A phenylalanine, flanked by a tryptophan and an isoleucine on the same helix, marked the site on this target, a DUF2441 domain-containing protein from Bacillota. Charged residues surrounded this hydrophobic patch.

The target sequence was: MNQLNYIKEEATVYHVVTERPMYEGQSIVFDDEHHNSVYHRVMTCKRILAGENVTGDLADFIRTDLDKWSKVTYRELSLEKVRKEEFPQYPSRMACLYTSQTLNEAKQWAKFFEEIGRNVFSIVKLKVNGSIFSGDACNCFDGVSEESVNDLKSRNYWRIARLYDNPVIETLVNGEILVDKIIEEYR

The starting design, a 63-residue helical minibinder, was: MKYKFSESEEELIEILEKIAKKKDFNSNSPFSRLIRKFLKEVDKGNGSADESILNFLKELKYR

Modelled complex:
């Protein structure tokens, strides 16, 4: 097999750490078997919407604002369905890190996260061997129960449709991810 | 006719208004441009507020 067809050259991206601290040399994997917190919230909400008796802290959290989580769940399920069908070369939003291609972009994200009340632990430089997709975060939409409506908007996201004058770029990365360096520490 | 916002959306708009009042808001970042555009559309009150900004902000709260 010709390895050149599969190589994502090692890419450098920057990540704003908000959920739990990262450390230099840390190894992170996202793929079909390794999912992020978006996945877990979406799948828990999907089960609740299907009428399953789901218990635990995550289910309790989702129930505090089920209307909001329903919109997120409908959107993310449609995005993943359309990705698998039409854009399988791109990372899953439910099995990725959300990053920036430049340090300046990451600093803008970090500042904004702090302004909206999220804790920021650090900005890290990552080395990534995997798939990469840079899209417009403004193309994320409020999902509805009608799948065909969501799927149309999901195609716009993956096609990087120019729906807005001022895109906010988000870079999804999956595969083998190494925390190369902590660039800035906030906590 | 003004755009009708949910309670959670109104809370988010209040946060954006506070951000817009800060001395350093004039930065020319993508976030500053979106916030400025969105709040201007809300202030016009003609129902033209751009749904994409709300979609983006909803995503940010949870990823």
């Amino acid at each position: 097999m010709n390895q050149l067809n599969y190589i994502k050259e090692e890419a450098t991206v920057y990540h704003v750490v908000t959920e739990r601290p990262m450390y230099e040399g840390q190894s992170i994997v996202f793929d079909d078997e390794h999912h992020n917190s978006v996945y877990h919230r979406v799948m828990t909400c999907k089960r609740i919407l299907a009428g399953e008796n789901v218990t635990g802290d995550l289910a309790d959290f989702i129930r505090t604002d089920l209307d909001k989580w329903s919109k997120v769940t409908y959107r993310e399920l449609s995005l993943e369905k359309v990705r698998k069908e039409e854009f399988p070369q791109y990372p899953s939003r439910m099995a990725c890190l959300y990053t920036s291609q430049t340090l300046n972009e990451a600093k803008q994200w970090a500042k904004f996260f702090e302004e909206i009340g999220r804790n920021v632990f650090s900005i890290v430089k990552l080395k990534v061997n995997g798939s990469i997709f840079s899209g417009d975060a403004c193309n994320c939409f409020d999902g509805v129960s009608e799948e065909s409506v969501n799927d149309l908007k999901s195609r716009n996201y993956w096609r990087i449709a120019r729906l807005y004058d001022n895109p906010v770029i988000e870079t999804l990365v999956n595969g083998e991810i190494l925390v190369d360096k902590i660039i800035e520490e906030y906590r | 006719m003004k755009y009708k916002f949910s309670e959670s959306e109104e809370e988010l708009i209040e946060i954006l208004e506070k951000i817009a009042k800060k001395k350093d808001f004039n930065s020319n970042s993508p976030f500053s441009r979106l916030i400025r555009k969105f709040l201007k559309e809300v202030d016009k009150g003609n129902g033209s507020a751009d749904e994409s900004i709300l979609n983006f902000l909803k995503e940010l709260k949870y990823r």

All structures and binding outcomes here were computed, not measured. Each round altered the current lead, the best design so far, and changes were carried forward only where stated.

Round 1 combined I19R and R63Q. Binder Ile19 had rested against target Glu115, while binder Arg63 had formed a salt bridge with target Glu170. The prediction was a far worse binder. The variant could not be placed reliably on the target, and neither change could be blamed alone.

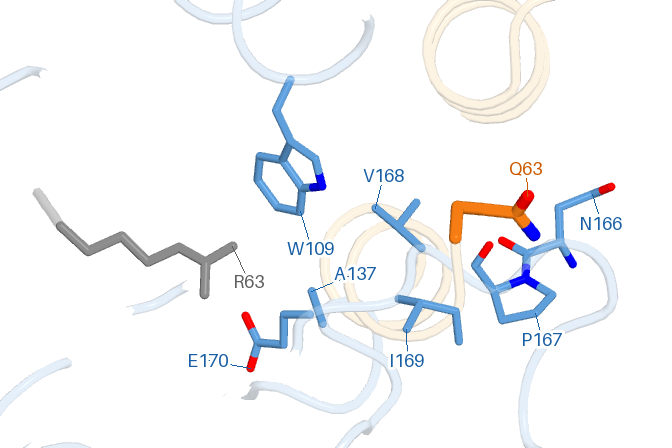
R63Q, with the variant laid onto the earlier pose, shows the old side chain in gray, the new in orange, and target residues including Trp109 and Glu170 in blue. These views use one predicted model apiece and draw its polar contacts as dashes; the text goes by what most predictions agree on, which may be fewer bonds.

Round 2 looked at F56L in the binder's third helix, where Phe56 had touched target Ala137. The predicted call was enhanced binding, making this the current lead. Leu56 kept that contact and added target Val168, while binder Leu57 reached target Ile116. The smaller, flexible side chain probably fitted this hydrophobic surface better than a rigid ring.

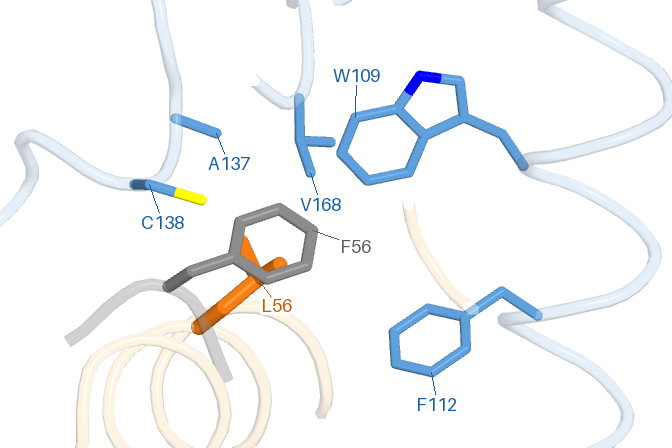
F56L is shown with target Trp109, Phe112, Ala137 and Val168.

The round 3 variant carried L34F and E59I. In the current lead, binder Leu34 lay against target Asn166, and binder Glu59 paired with target Arg93. The variant was modelled as much the weaker binder. No trustworthy arrangement emerged, so added bulk at 34 and lost charge at 59 were both possible causes.

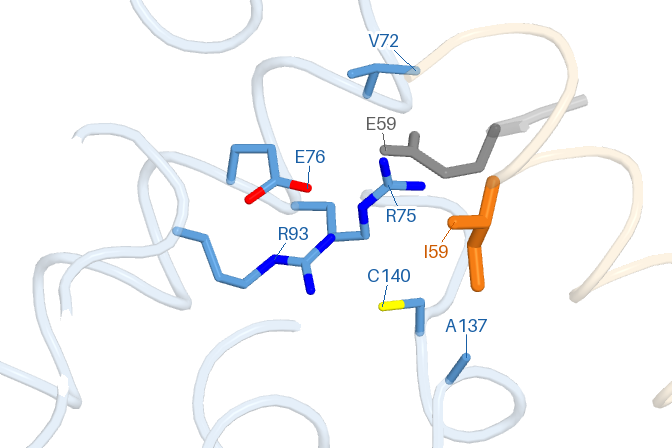
E59I is shown with target Arg75, Glu76 and Arg93.

Round 4 brought together E59D, at that same salt bridge, and Y62D in the binder's tail, where Tyr62 had leaned on target Lys68 and Trp69. Predicted binding went up, and both changes were kept. Asp59 formed salt bridges with target Arg75 and Arg93 and touched Cys140, though it also lay near the target's acidic Glu76 and Glu170. Asp62 paired with Lys68, stayed against Trp69 and made a backbone hydrogen bond with target Arg41. Short acidic side chains seemed to suit this largely basic region, but neither change was tested alone.

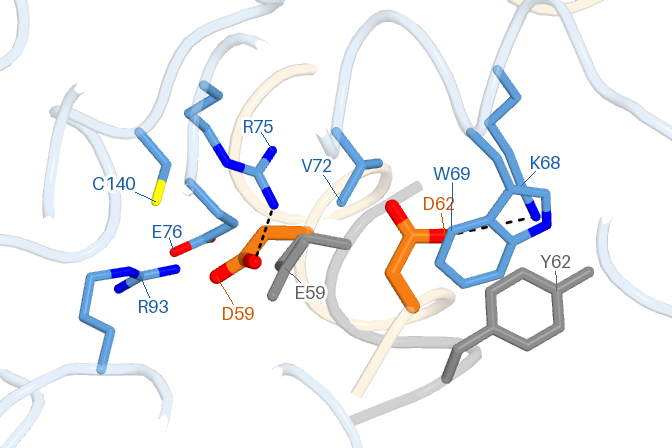
E59D and Y62D are shown with target Lys68, Trp69, Arg75 and Arg93.

Round 5 made I19V in the first helix, shortening the side chain beside target Glu115. The binder was predicted to hold the target less firmly. Val19 still touched Glu115, and although binder Asp62 slipped off target Trp69, the contacts offered no clear explanation.

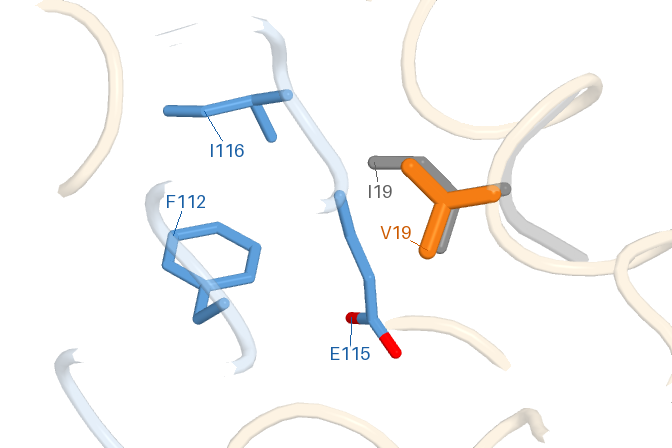
I19V is shown with target Phe112, Glu115 and Ile116.

Round 6 tried F31V in the second helix, where Phe31 had nestled among target Gln108, Trp109, Phe112 and Val168. The computed result was a far worse binder. Of those partners, Val31 retained only Phe112, suggesting that valine was too small to span the patch.

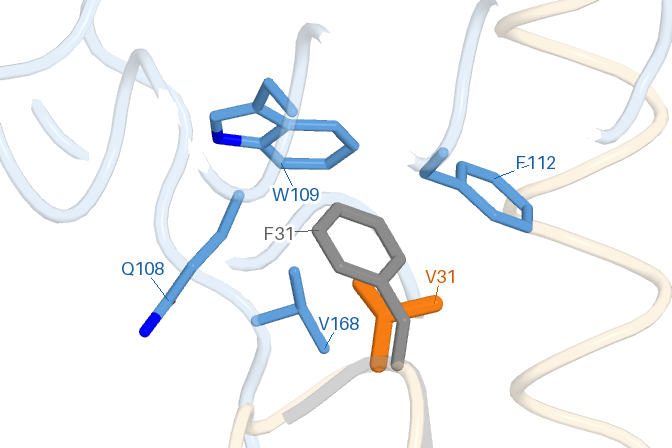
F31V is shown with target Gln108, Trp109, Phe112 and Val168.

Round 7 examined R63Q alone. Besides pairing with target Glu170, the binder's terminal arginine had lain against target Val38 and Tyr98. The prediction was reduced binding. Gln63 kept only a backbone hydrogen bond with target Arg118, so arginine's reach and charge apparently outweighed any repulsion from nearby target Arg93.

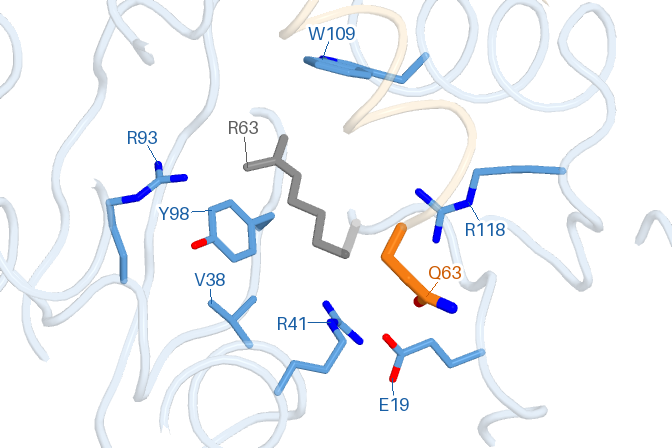
R63Q is shown with target Val38, Arg93, Tyr98 and Arg118.

Round 8 built L34Y into the second helix, replacing a leucine that touched target Asn166 and Val168. This was the weaker binder by a wide predicted margin. Tyr34 met target Cys138 instead, and binder Ser29 and Phe31 both lost target Gln108. The large ring may have nudged the helix out of position.

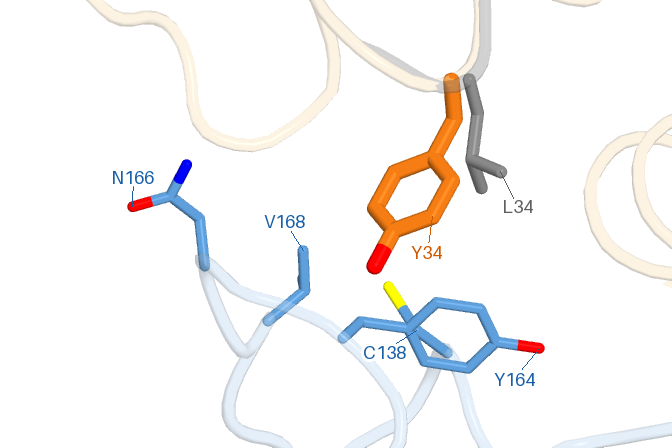
L34Y is shown with target Cys138, Asn166 and Val168, the old binder laid onto the new pose.

Round 9 tested L56F, restoring the original residue where leucine had contacted target Ala137 and Val168. Computed binding went down sharply. The ring touched target Trp109 and Ala137 but not Val168, and binder Leu57 lost target Ile116. This mirrored round 2 and strengthened the inference that leucine let the helix seat better.

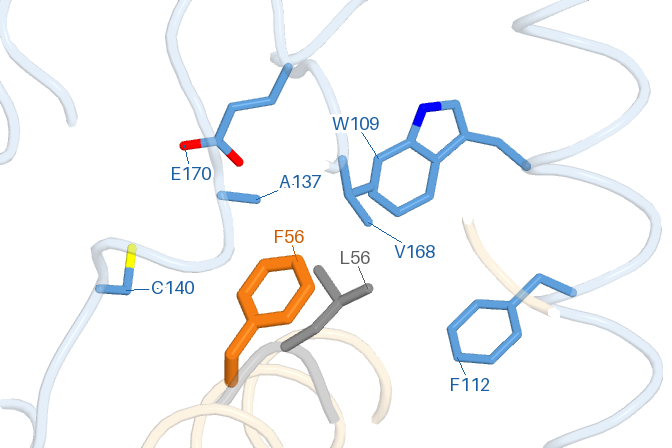
L56F is shown with target Trp109, Ala137 and Val168.

Round 10 introduced F31Y, adding a hydroxyl to the binder ring beside target Gln108, Trp109, Phe112 and Val168. The modelled binder held the target less firmly. Tyr31 kept these partners, but contacts shifted elsewhere, and the losses included the salt bridge from binder Asp24 to target Lys111. A polar tip was perhaps awkward in such hydrophobic surroundings.

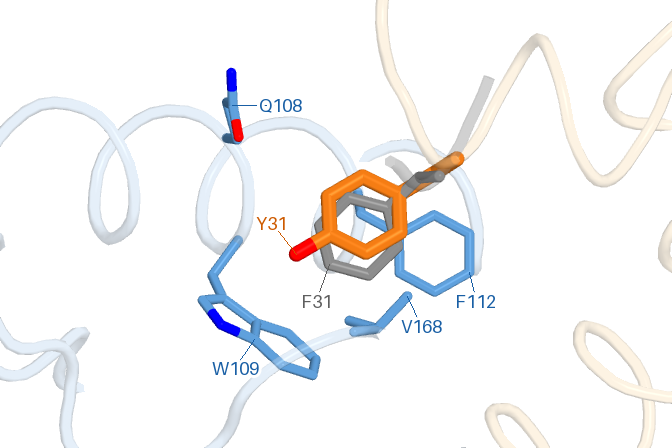
F31Y is shown with target Gln108, Trp109, Phe112 and Val168.

Round 11 made I15K in the first helix, where Ile15 had rested on target Ile116. The prediction was a worse binder. Lys15 still reached Ile116, but binder Leu34 lost its contacts and binder Lys37 lost a salt bridge with target Asp165. A charged side chain was plausibly a poorer partner for a hydrophobic one.

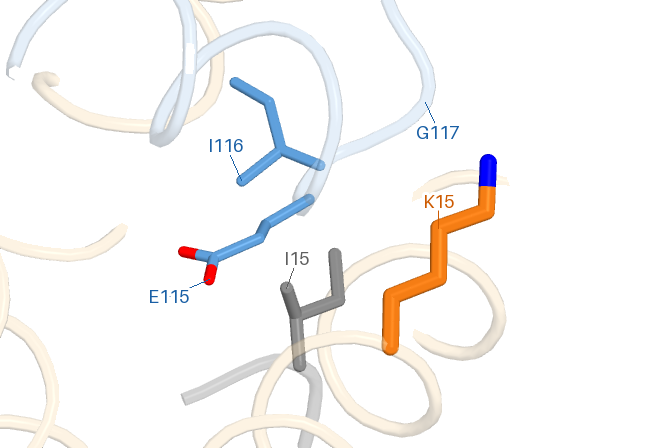
I15K is shown with target Glu115, Ile116 and Gly117.

Round 12 looked at F31D with L34Y, replacing the binder's ring on the hydrophobic patch and its leucine beside target Asn166 and Val168. The predicted call was greatly reduced binding. The complex was too uncertain for contacts to be read. Burying an aspartate would probably be costly, but L34Y had already fared badly alone.

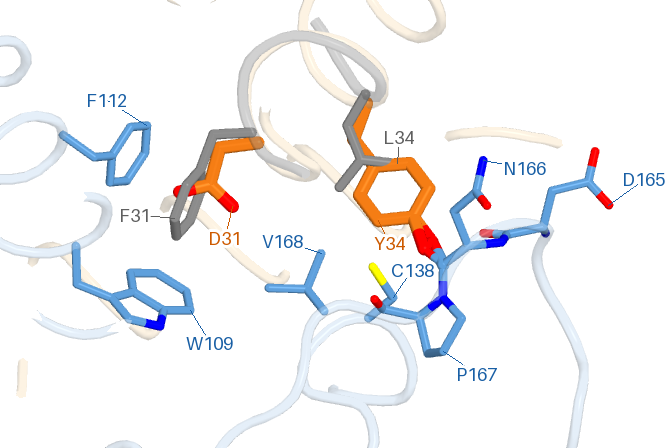
F31D and L34Y are shown with target Trp109, Phe112, Asn166 and Val168.

The round 13 variant carried S52I in the third helix, where Ser52 had sat against target Cys138 and Tyr164. It was computed to be much the weaker binder. Ile52 kept only Tyr164, binder Leu34 lost its contacts, and binder Lys58 lost a salt bridge with target Asp142. The spot may have been too tight for a branched side chain.

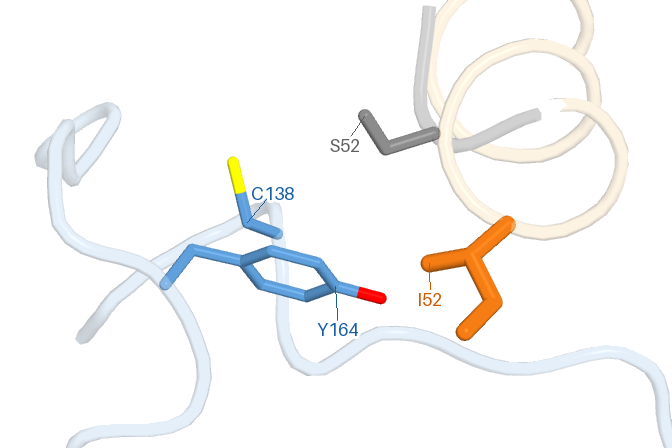
S52I is shown with target Cys138 and Tyr164, the old binder laid onto the new pose.

Round 14 tried L34T, again replacing the leucine against target Asn166 and Val168. Predicted binding went down. Thr34 traded that packing for a hydrogen bond to the Asn166 backbone. With tyrosine also disfavored, a medium-sized hydrophobic residue seemed the best fit among those tried.

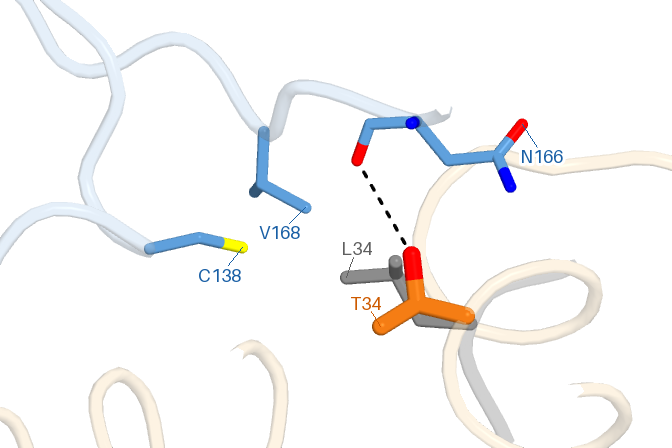
L34T is shown with target Cys138, Asn166 and Val168.

Round 15 made L60I in the third helix, where Leu60 had pressed against target Trp109, Phe112 and Phe113. The binder was predicted to hold the target more firmly and became the current lead. Ile60 kept those partners and a backbone hydrogen bond with target Arg118, and added target Ile116. Elsewhere, binder Ser8 and Asn55 gained hydrogen bonds, while Leu34 lost its contacts. Branching nearer the backbone probably matched the patch's shape better.

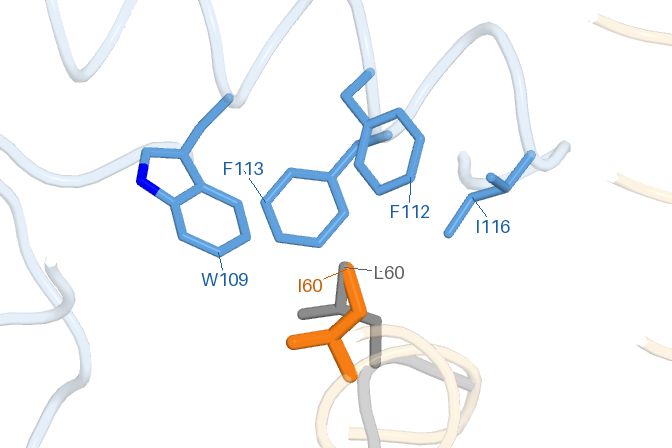
L60I is shown with target Trp109, Phe112, Phe113 and Ile116.

Round 16 tested L12F in the first helix, where Leu12 had made no lasting contact with the target. The computed result was a worse binder. Phe12 made none either, but the binder shifted, and its Ser8 lost a hydrogen bond to target Lys71. The effect was presumably indirect, perhaps through the binder's own packing.

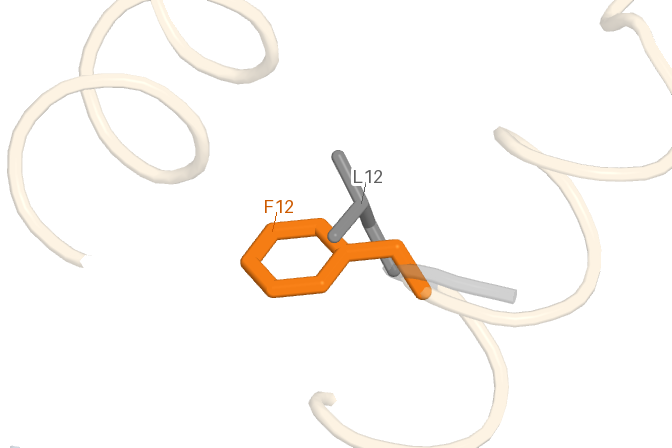
L12F is shown with the old binder laid onto the new pose and no target residue near enough to draw.

The best design overall came from round 15 and carried F56L, E59D, L60I and Y62D. It was predicted to bind far better than the start, with a confidently modelled interface.

Its sequence was: MKYKFSESEEELIEILEKIAKKKDFNSNSPFSRLIRKFLKEVDKGNGSADESILNLLKDIKDR

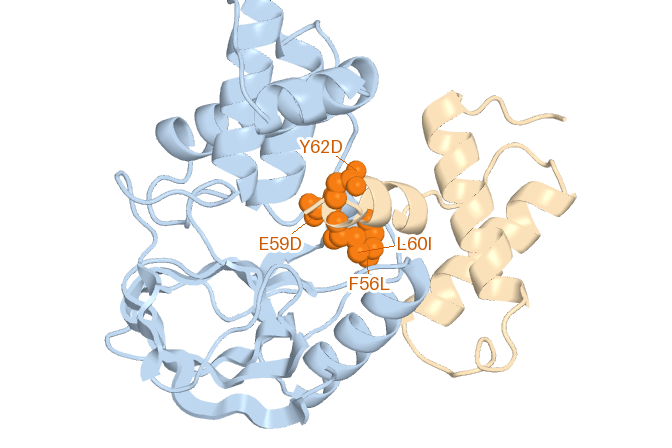
The final complex is shown with the target in pale blue, the binder in pale orange and the changed side chains as orange spheres.

Taken together, the predictions favored a binder that covered the target's hydrophobic patch around Trp109, Phe112, Ile116 and Val168 with well-fitted side chains: phenylalanine at 31, leucine at 56 and isoleucine at 60, supported by Leu57, Ile15 and Ile19. Around that core they favored complementary charges, with binder Asp59 and Asp62, judged as a pair, facing target Arg93 and Lys68, and binder Arg63 reaching target Glu170. They also preferred small serine at binder position 52 and leucine at 34 and 12, although neither leucine kept a steady target contact in the final model. They disfavored extra bulk at 12, 34, 52 and 56, smaller or more polar residues at 31 and 34, a shorter side chain at 19, a positive charge at 15 and the loss of arginine at 63.